# Mutating a helical minibinder against a Pseudomonas histidine kinase

## The starting interface

The target was a histidine kinase from Pseudomonas, possibly a single domain of it.

Target sequence: MLNGHEWQQLHAAFLSNSQTLMCRADECLSHLELISDDRDAMECLLSTLQHLAREAHTHGIATVCGFARQLHDLLDSATAARQLPPKALPALKRCFVLMSWQLELIDPRSGSLTLDESEERDLLNAFACQCGLGARKENRGITPSWQVNPEQCDVPLT

Starting binder: SSREEEILEILEAARRRFEDAYDRFVREVERASSPEEIEAAFDEFRSGLEPIFRALVRRLRRVLR

The predicted pose of the binder on its target:
Amino acid sequence: MLNGHEWQQLHAAFLSNSQTLMCRADECLSHLELISDDRDAMECLLSTLQHLAREAHTHGIATVCGFARQLHDLLDSATAARQLPPKALPALKRCFVLMSWQLELIDPRSGSLTLDESEERDLLNAFACQCGLGARKENRGITPSWQVNPEQCDVPLT
Amino acid sequence: SSREEEILEILEAARRRFEDAYDRFVREVERASSPEEIEAAFDEFRSGLEPIFRALVRRLRRVLR
Repeated sequence: MLNGHEWQQLHAAFLSNSQTLMCRADECLSHLELISDDRDAMECLLSTLQHLAREAHTHGIATVCGFARQLHDLLDSATAARQLPPKALPALKRCFVLMSWQLELIDPRSGSLTLDESEERDLLNAFACQCGLGARKENRGITPSWQVNPEQCDVPLT
Repeated sequence: SSREEEILEILEAARRRFEDAYDRFVREVERASSPEEIEAAFDEFRSGLEPIFRALVRRLRRVLR
């Protein structure tokens, strides 16, 4: 029987690394408050989110990994606009606030995180909306594996 | 003030974490089929409150410095 100490050791390192990454993100957000088109700060946020997603993936924290990846992709898409619209920065900050709460609420013994995913989805949608990226997500439907299969009927039985 | 707004945002975030925990507790109670499952749901709810309040206090301390 293994003691599991190695898992706890890796989990503790993840939490320490994640806190460092969140501090870096806070600095970048502060710079963007002063200079809304600070490209170095935006690139720093993208790098920070990518690093956090890799750390969360390595340590099996799927919720944080998914959140960081989705936020990264939205922010990356928004950089094509050269600067964030005025209301996008507060929406982005709210995403990082939630992520910070997620990180602090991970159970250090089990690695479990029991949070309702609707808040995460709502905040990502709000940020996307402020960046002008929300039209796709408002297509009214669940995106099934295939929304409409005209005559591609995988099983025309019964 | 800006500080007061920041404090209120921290308090609202903590309230939302508490409400999420309570909503999970309610859902577990609604699905419970035995008194033991209700007791387990309550124990999980109670044990989840401490880290929420610890994070709240830590965030408030940073703002009030």

All complexes here were modeled and all binding outcomes predicted, not measured. Every mutation was in the 65-residue binder; residues numbered 94 and above belong to the target.

The binder laid two helices against a target helix and the loop following it. From helix 1, A13, A14 and R17 packed on W101, with R17 also reaching L105. R16 and R17 formed salt bridges with E119, D20 lay near D116 and E119, and R24 hydrogen-bonded to the T114 backbone. From helix 2, P51 and I52 rested on L105, A55 and R59 on W101, and R58 and R59 paired with E104.

Each variant was compared with its parent, the best design so far, which changed only where noted.

## Both helices around target W101 and L105

The binder with R to S at position 17 and R to T at position 62 was predicted to underperform the parent. No reliable pose emerged. R62 had only grazed the target, so the likelier cause was shortening R17, whose long chain lay on W101 and L105 while its charged tip met E119.

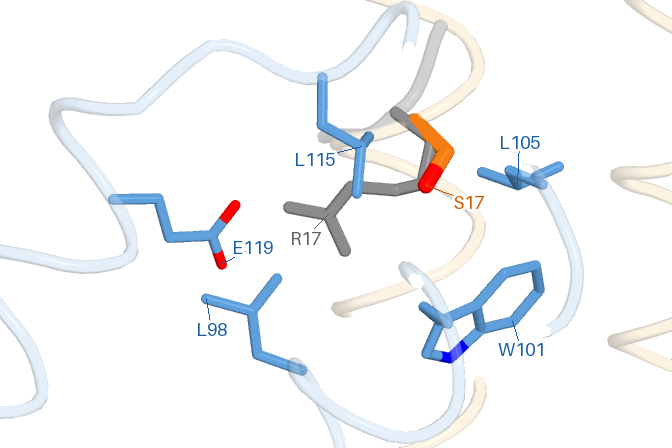
R to S at binder position 17 near target W101, L105 and E119, with the old side chain gray, the new one orange and target residues blue. Each close-up shows one of several predicted models, with close polar atoms joined by dashes; only those that persist from model to model count as bonds in the text.

With A to P at position 14 and I to L at position 52, the modeled interaction lost strength. Its pose was uncertain. Proline lacks the backbone NH a helix needs and may have distorted the contact with W101, although leucine might also have fitted L105 less well.

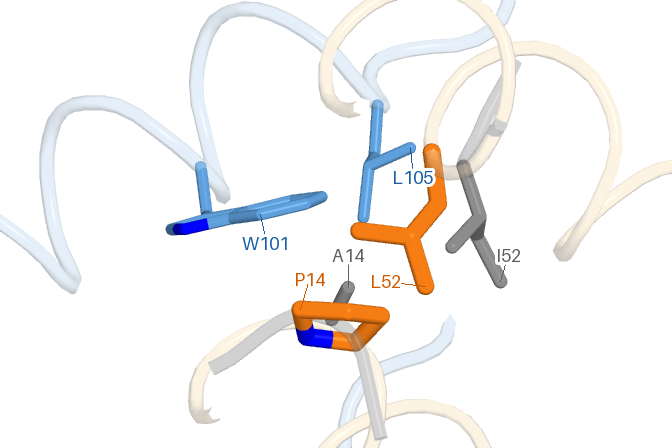
A to P at 14 and I to L at 52, overlaid on the parent's pose, with target W101 and L105.

Following E to K at position 44 and L to G at position 56, the binder was expected to bind about as strongly as before. Neither residue at 44 held a steady contact, and both at 56 merely brushed W101, suggesting that the leucine contributed little.

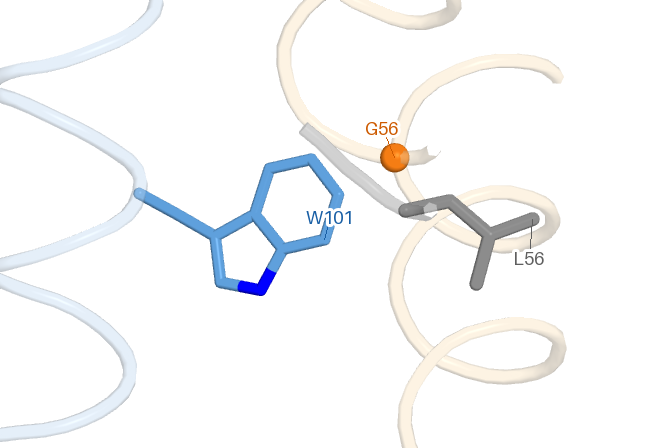
L to G at 56 beside target W101.

## Helix 1 charges and the neighboring packing

Against the target, the variant with A to D at position 13 and D to Q at position 20 performed far better than the parent in the prediction. D13 still packed on W101 and added a salt bridge to R94. Neutral Q20 hydrogen-bonded to E119, where aspartate had faced like charges. Either improvement in charge matching could have driven the gain, and this variant became the parent.

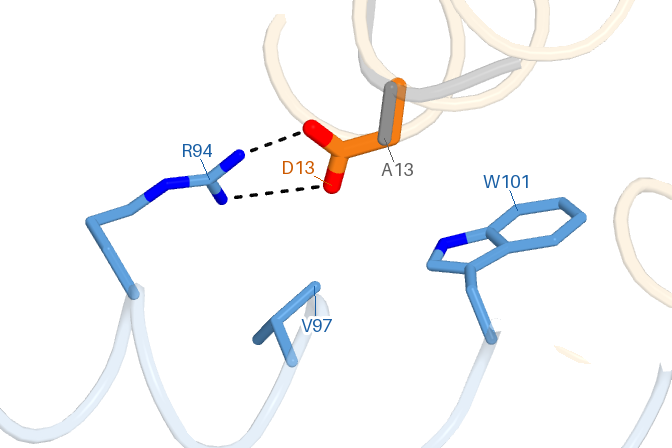
A to D at 13 with target R94, V97 and W101.

The binder carrying I to V at position 52 and A to V at position 55 was computed to fall short of the parent. Residue 52 traded L105 for W101. V55 still touched W101 and E104, but R59 lost its salt bridge to E104, perhaps because the branched valine crowded that spot.

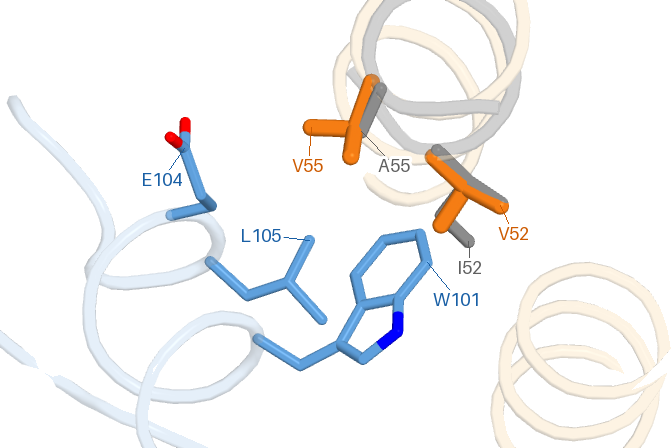
I to V at 52 and A to V at 55 with target W101, E104 and L105.

With R to A at position 17 alone, the predicted interaction lost a great deal of strength. The binder could not be placed with confidence. This isolated R17 as important, presumably because a methyl group could neither cover W101 and L105 nor reach E119.

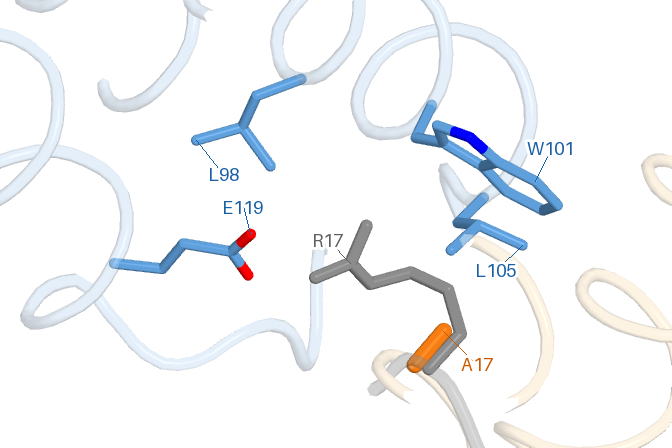
R to A at 17 with target W101, L105 and E119.

Following R to Y at position 17 and A to D at position 55, the binder was predicted to bind more weakly. It adopted a different pose, with Y17 on L105 and L115 and hydrogen-bonded to T114, and D55 against L115 and the D116 backbone. Neither position retained W101. Losing the salt bridge to E119, or bringing an acid toward E104, may have disfavored the original arrangement.

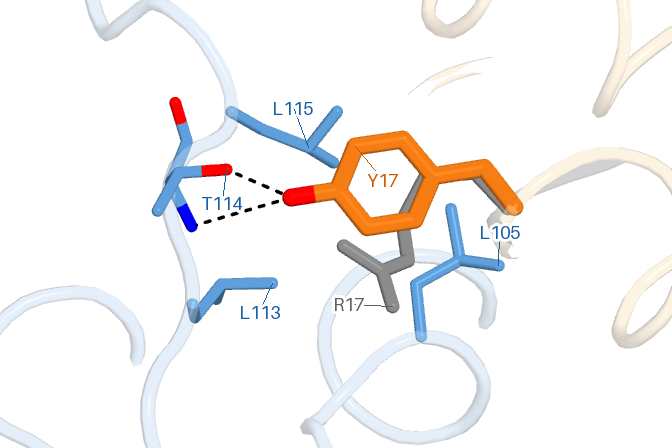
R to Y at 17 with target L105, T114 and L115, the parent overlaid on the new pose.

The variant with A to S at position 14 and R to Y at position 24 performed worse than the parent in the model. S14 stayed on W101, though with a polar hydroxyl beside the ring. Y24 gave up arginine's packing and backbone hydrogen bond at T114. Either could have been costly.

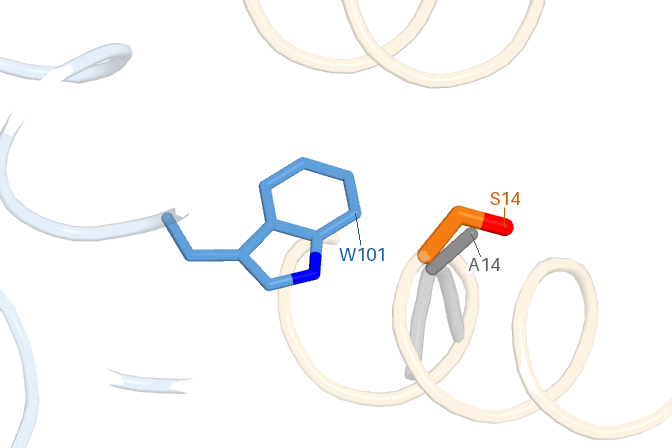
A to S at 14 beside target W101.

## The target helix from R94 to L105

The binder with A to S at position 55 and R to Q at position 58 was predicted to underperform the parent by a wide margin. Its placement was unresolved. Uncharged glutamine could not reproduce the salt bridge to E104, and serine made the spot against W101 more polar.

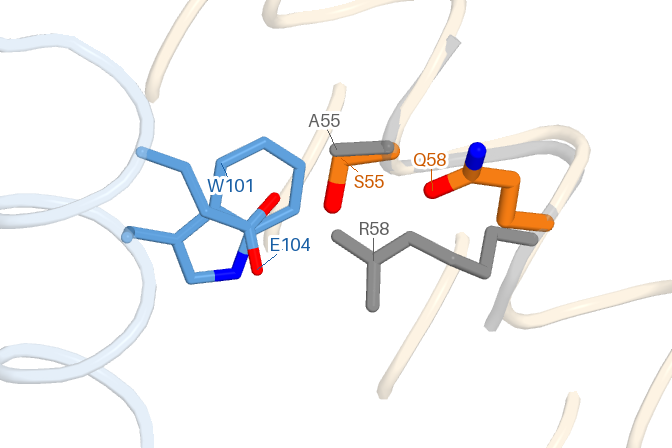
A to S at 55 and R to Q at 58, overlaid on the parent's pose, with target W101 and E104.

With A to S at position 14 and I to S at position 52, the computed interaction weakened sharply. No convincing pose was found. Two nonpolar contacts had become small polar residues, probably leaving W101 and L105 poorly covered.

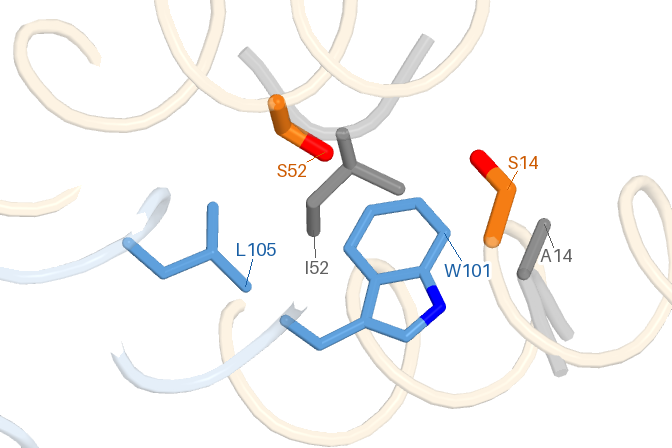
A to S at 14 and I to S at 52 with target W101 and L105.

Following D to E at position 13 and R to Q at position 58, the binder was expected to bind far more weakly. The pose was again doubtful. Glutamate kept the charge that paired with R94 but lengthened the side chain beside W101; its effect could not be separated from removing the charge opposite E104.

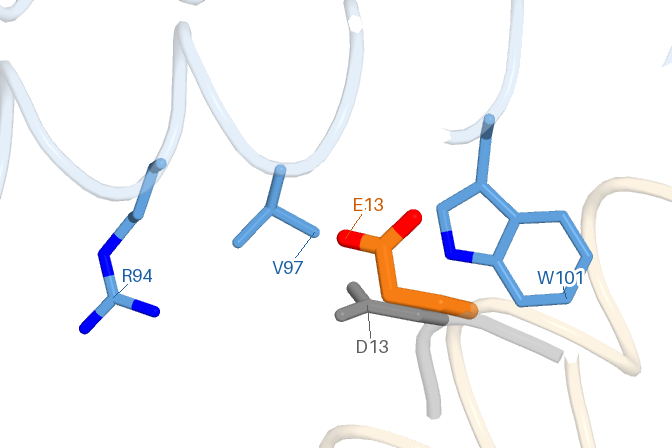
D to E at 13 with target R94, V97 and W101.

The variant with Q to R at position 20 and R to V at position 58 fared far worse than the parent in the prediction. It had no dependable pose. Arginine at 20 might in principle have suited E119, but it replaced a hydrogen-bonding glutamine, while valine had neither the reach nor the charge for E104.

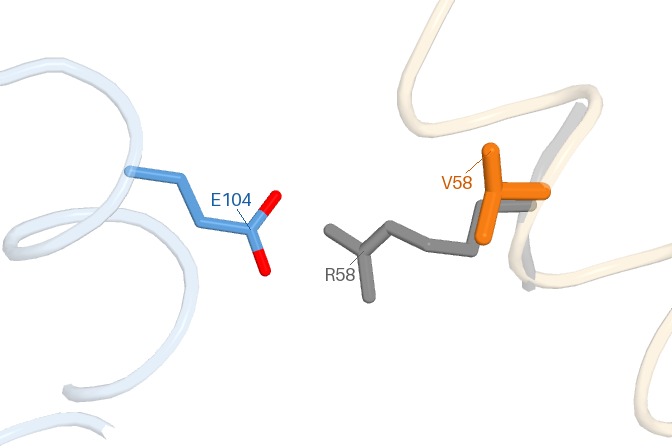
R to V at 58, overlaid on the parent's pose, with target E104.

The binder with E to S at position 9 was predicted to roughly match the parent. Both residues only skimmed R94, and R16 gained packing on E119. The acid at 9 appeared dispensable.

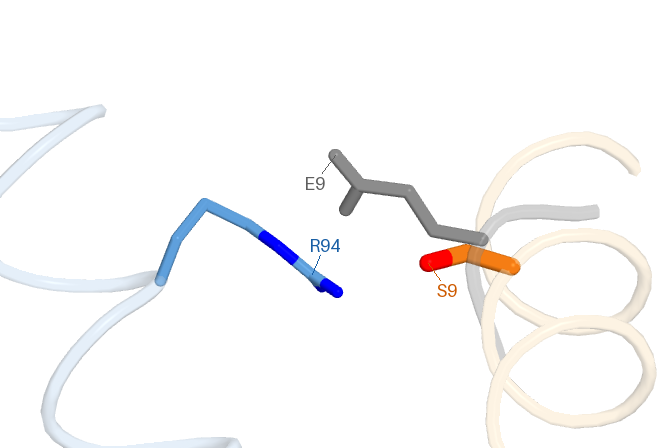
E to S at 9 near target R94.

With E to N at position 9 and R to H at position 58, the modeled interaction lost strength. Neither new residue held a steady contact. Since serine had been tolerated at 9, the likelier cause was that histidine, shorter and mostly neutral, abandoned the salt bridge to E104.

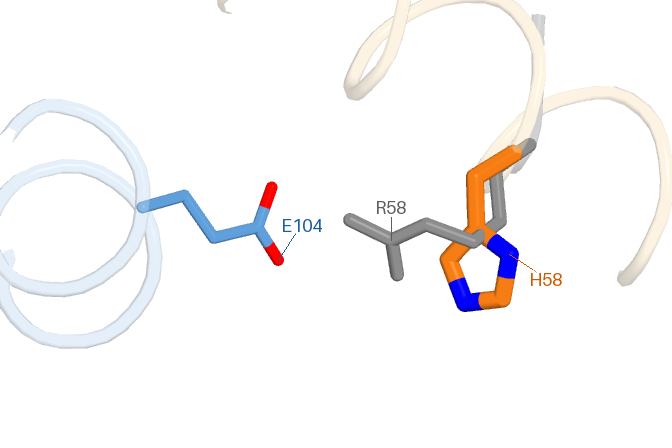
R to H at 58 near target E104.

## Helix 2 and the target loop

Following P to A at position 51, the binder was predicted to bind more strongly. The contacts did not explain this: proline had packed on L105, whereas alanine only brushed E104 and L105. Removing a proline may have let helix 2 form more regularly. The mutation was carried forward.

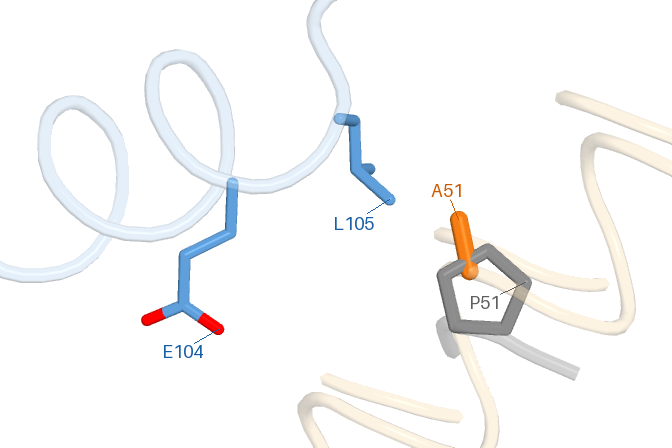
P to A at 51 with target E104 and L105.

Against the target, the variant with S to R at position 47 and L to A at position 56 was computed to perform better than the parent. Serine had made no steady contact, but R47 reached the loop, pairing with D107 and packing on R109 despite their like charges. A56, like leucine, hardly met W101, so the new salt bridge was the more plausible source of the gain. Both mutations entered the parent.

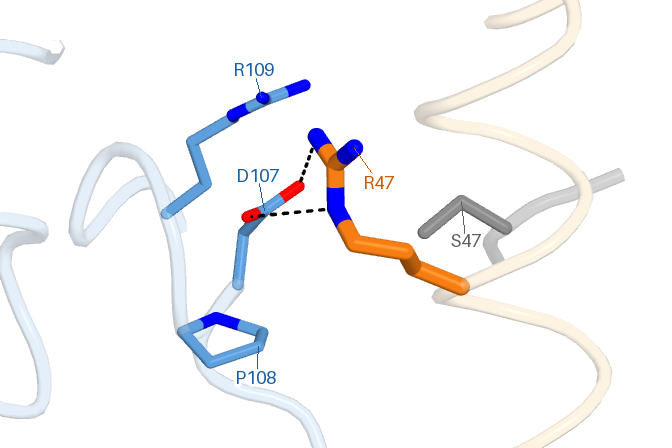
S to R at 47 with target D107, P108 and R109.

The binder with E to K at position 19 and A to I at position 55 was predicted to fall far short of the parent. Position 19 had no steady contact either way. I55 packed on S100, W101 and E104, but the pose shifted: D13 and A14 lost their packing on W101, and R17 left L105. New contacts, including an R54 salt bridge to E104, evidently did not compensate. Isoleucine's bulk probably displaced the binder.

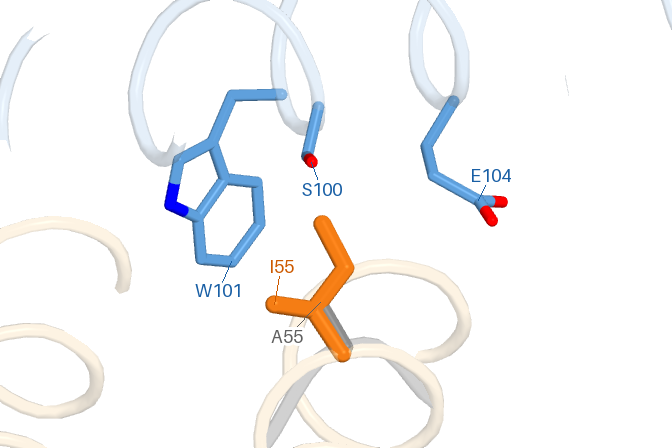
A to I at 55 with target S100, W101 and E104, the parent overlaid on the new pose.

With R to Y at position 24 and A to I at position 55, the predicted interaction was much weaker. No trustworthy pose remained. Each mutation had appeared in an earlier losing pair, and disruption at T114, crowding at W101, or both could have been responsible.

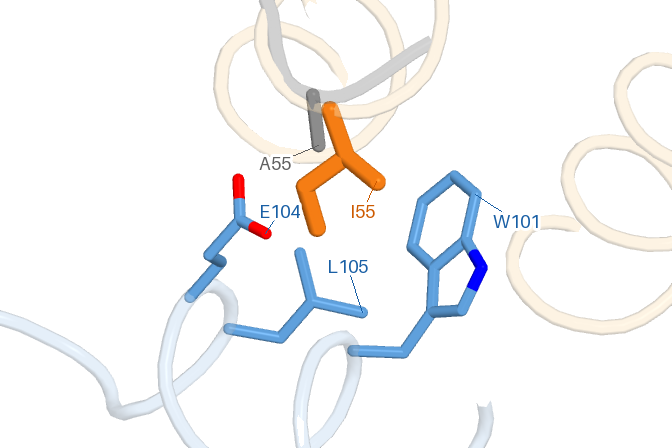
A to I at 55, overlaid on the parent's pose, with target W101, E104 and L105.

Following A to Q at position 56 and R to M at position 59, the binder was expected to bind far more weakly. Q56 stayed marginal to W101. M59 packed on S100 and W101 but lacked arginine's hydrogen bond to S100 and salt bridge to E104, suggesting that packing alone was insufficient. Elsewhere, Q20 lost E119, R47 lost D107, and I52 moved from L105 to W101.

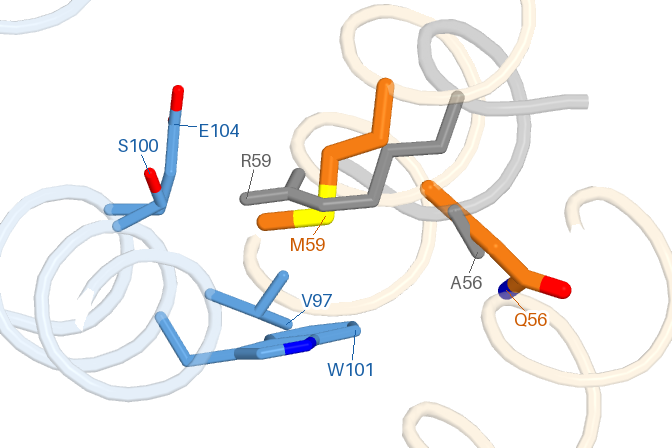
A to Q at 56 and R to M at 59 with target S100, W101 and E104.

## The resulting interface

The best design carried A to D at position 13, D to Q at 20, S to R at 47, P to A at 51 and L to A at 56. It had a confidently modeled interface and was predicted to bind far better than the start.

Final binder: SSREEEILEILEDARRRFEQAYDRFVREVERASSPEEIEAAFDEFRRGLEAIFRAAVRRLRRVLR

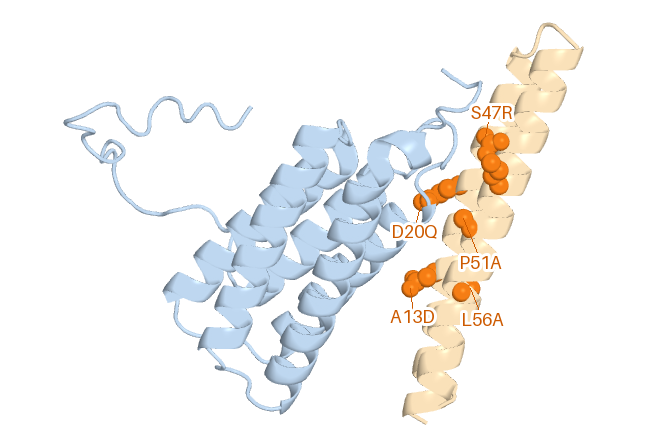
The final complex, with the target pale blue, the binder pale orange and side chains that differ from the start as orange spheres.

The predictions favored close nonpolar packing on target W101 and L105, from alanines at binder positions 14 and 55 and isoleucine at 52, surrounded by matched polar partners. R17 had the clearest support, combining that packing with a salt bridge to E119. The preferred design also set aspartate at 13 against R94, neutral glutamine at 20 against E119, and arginines at 24 against T114, at 47 against D107, and at 58 and 59 against E104. Positions 9, 44 and 56 showed some tolerance.

The predictions argued against removing those arginines, leaving an acid at 20, keeping proline at 51, adding bulk at 55, or putting polar residues at 14, 52 and 55. Apart from positions 9, 17 and 51, these preferences rested on paired mutations and were less certain individually.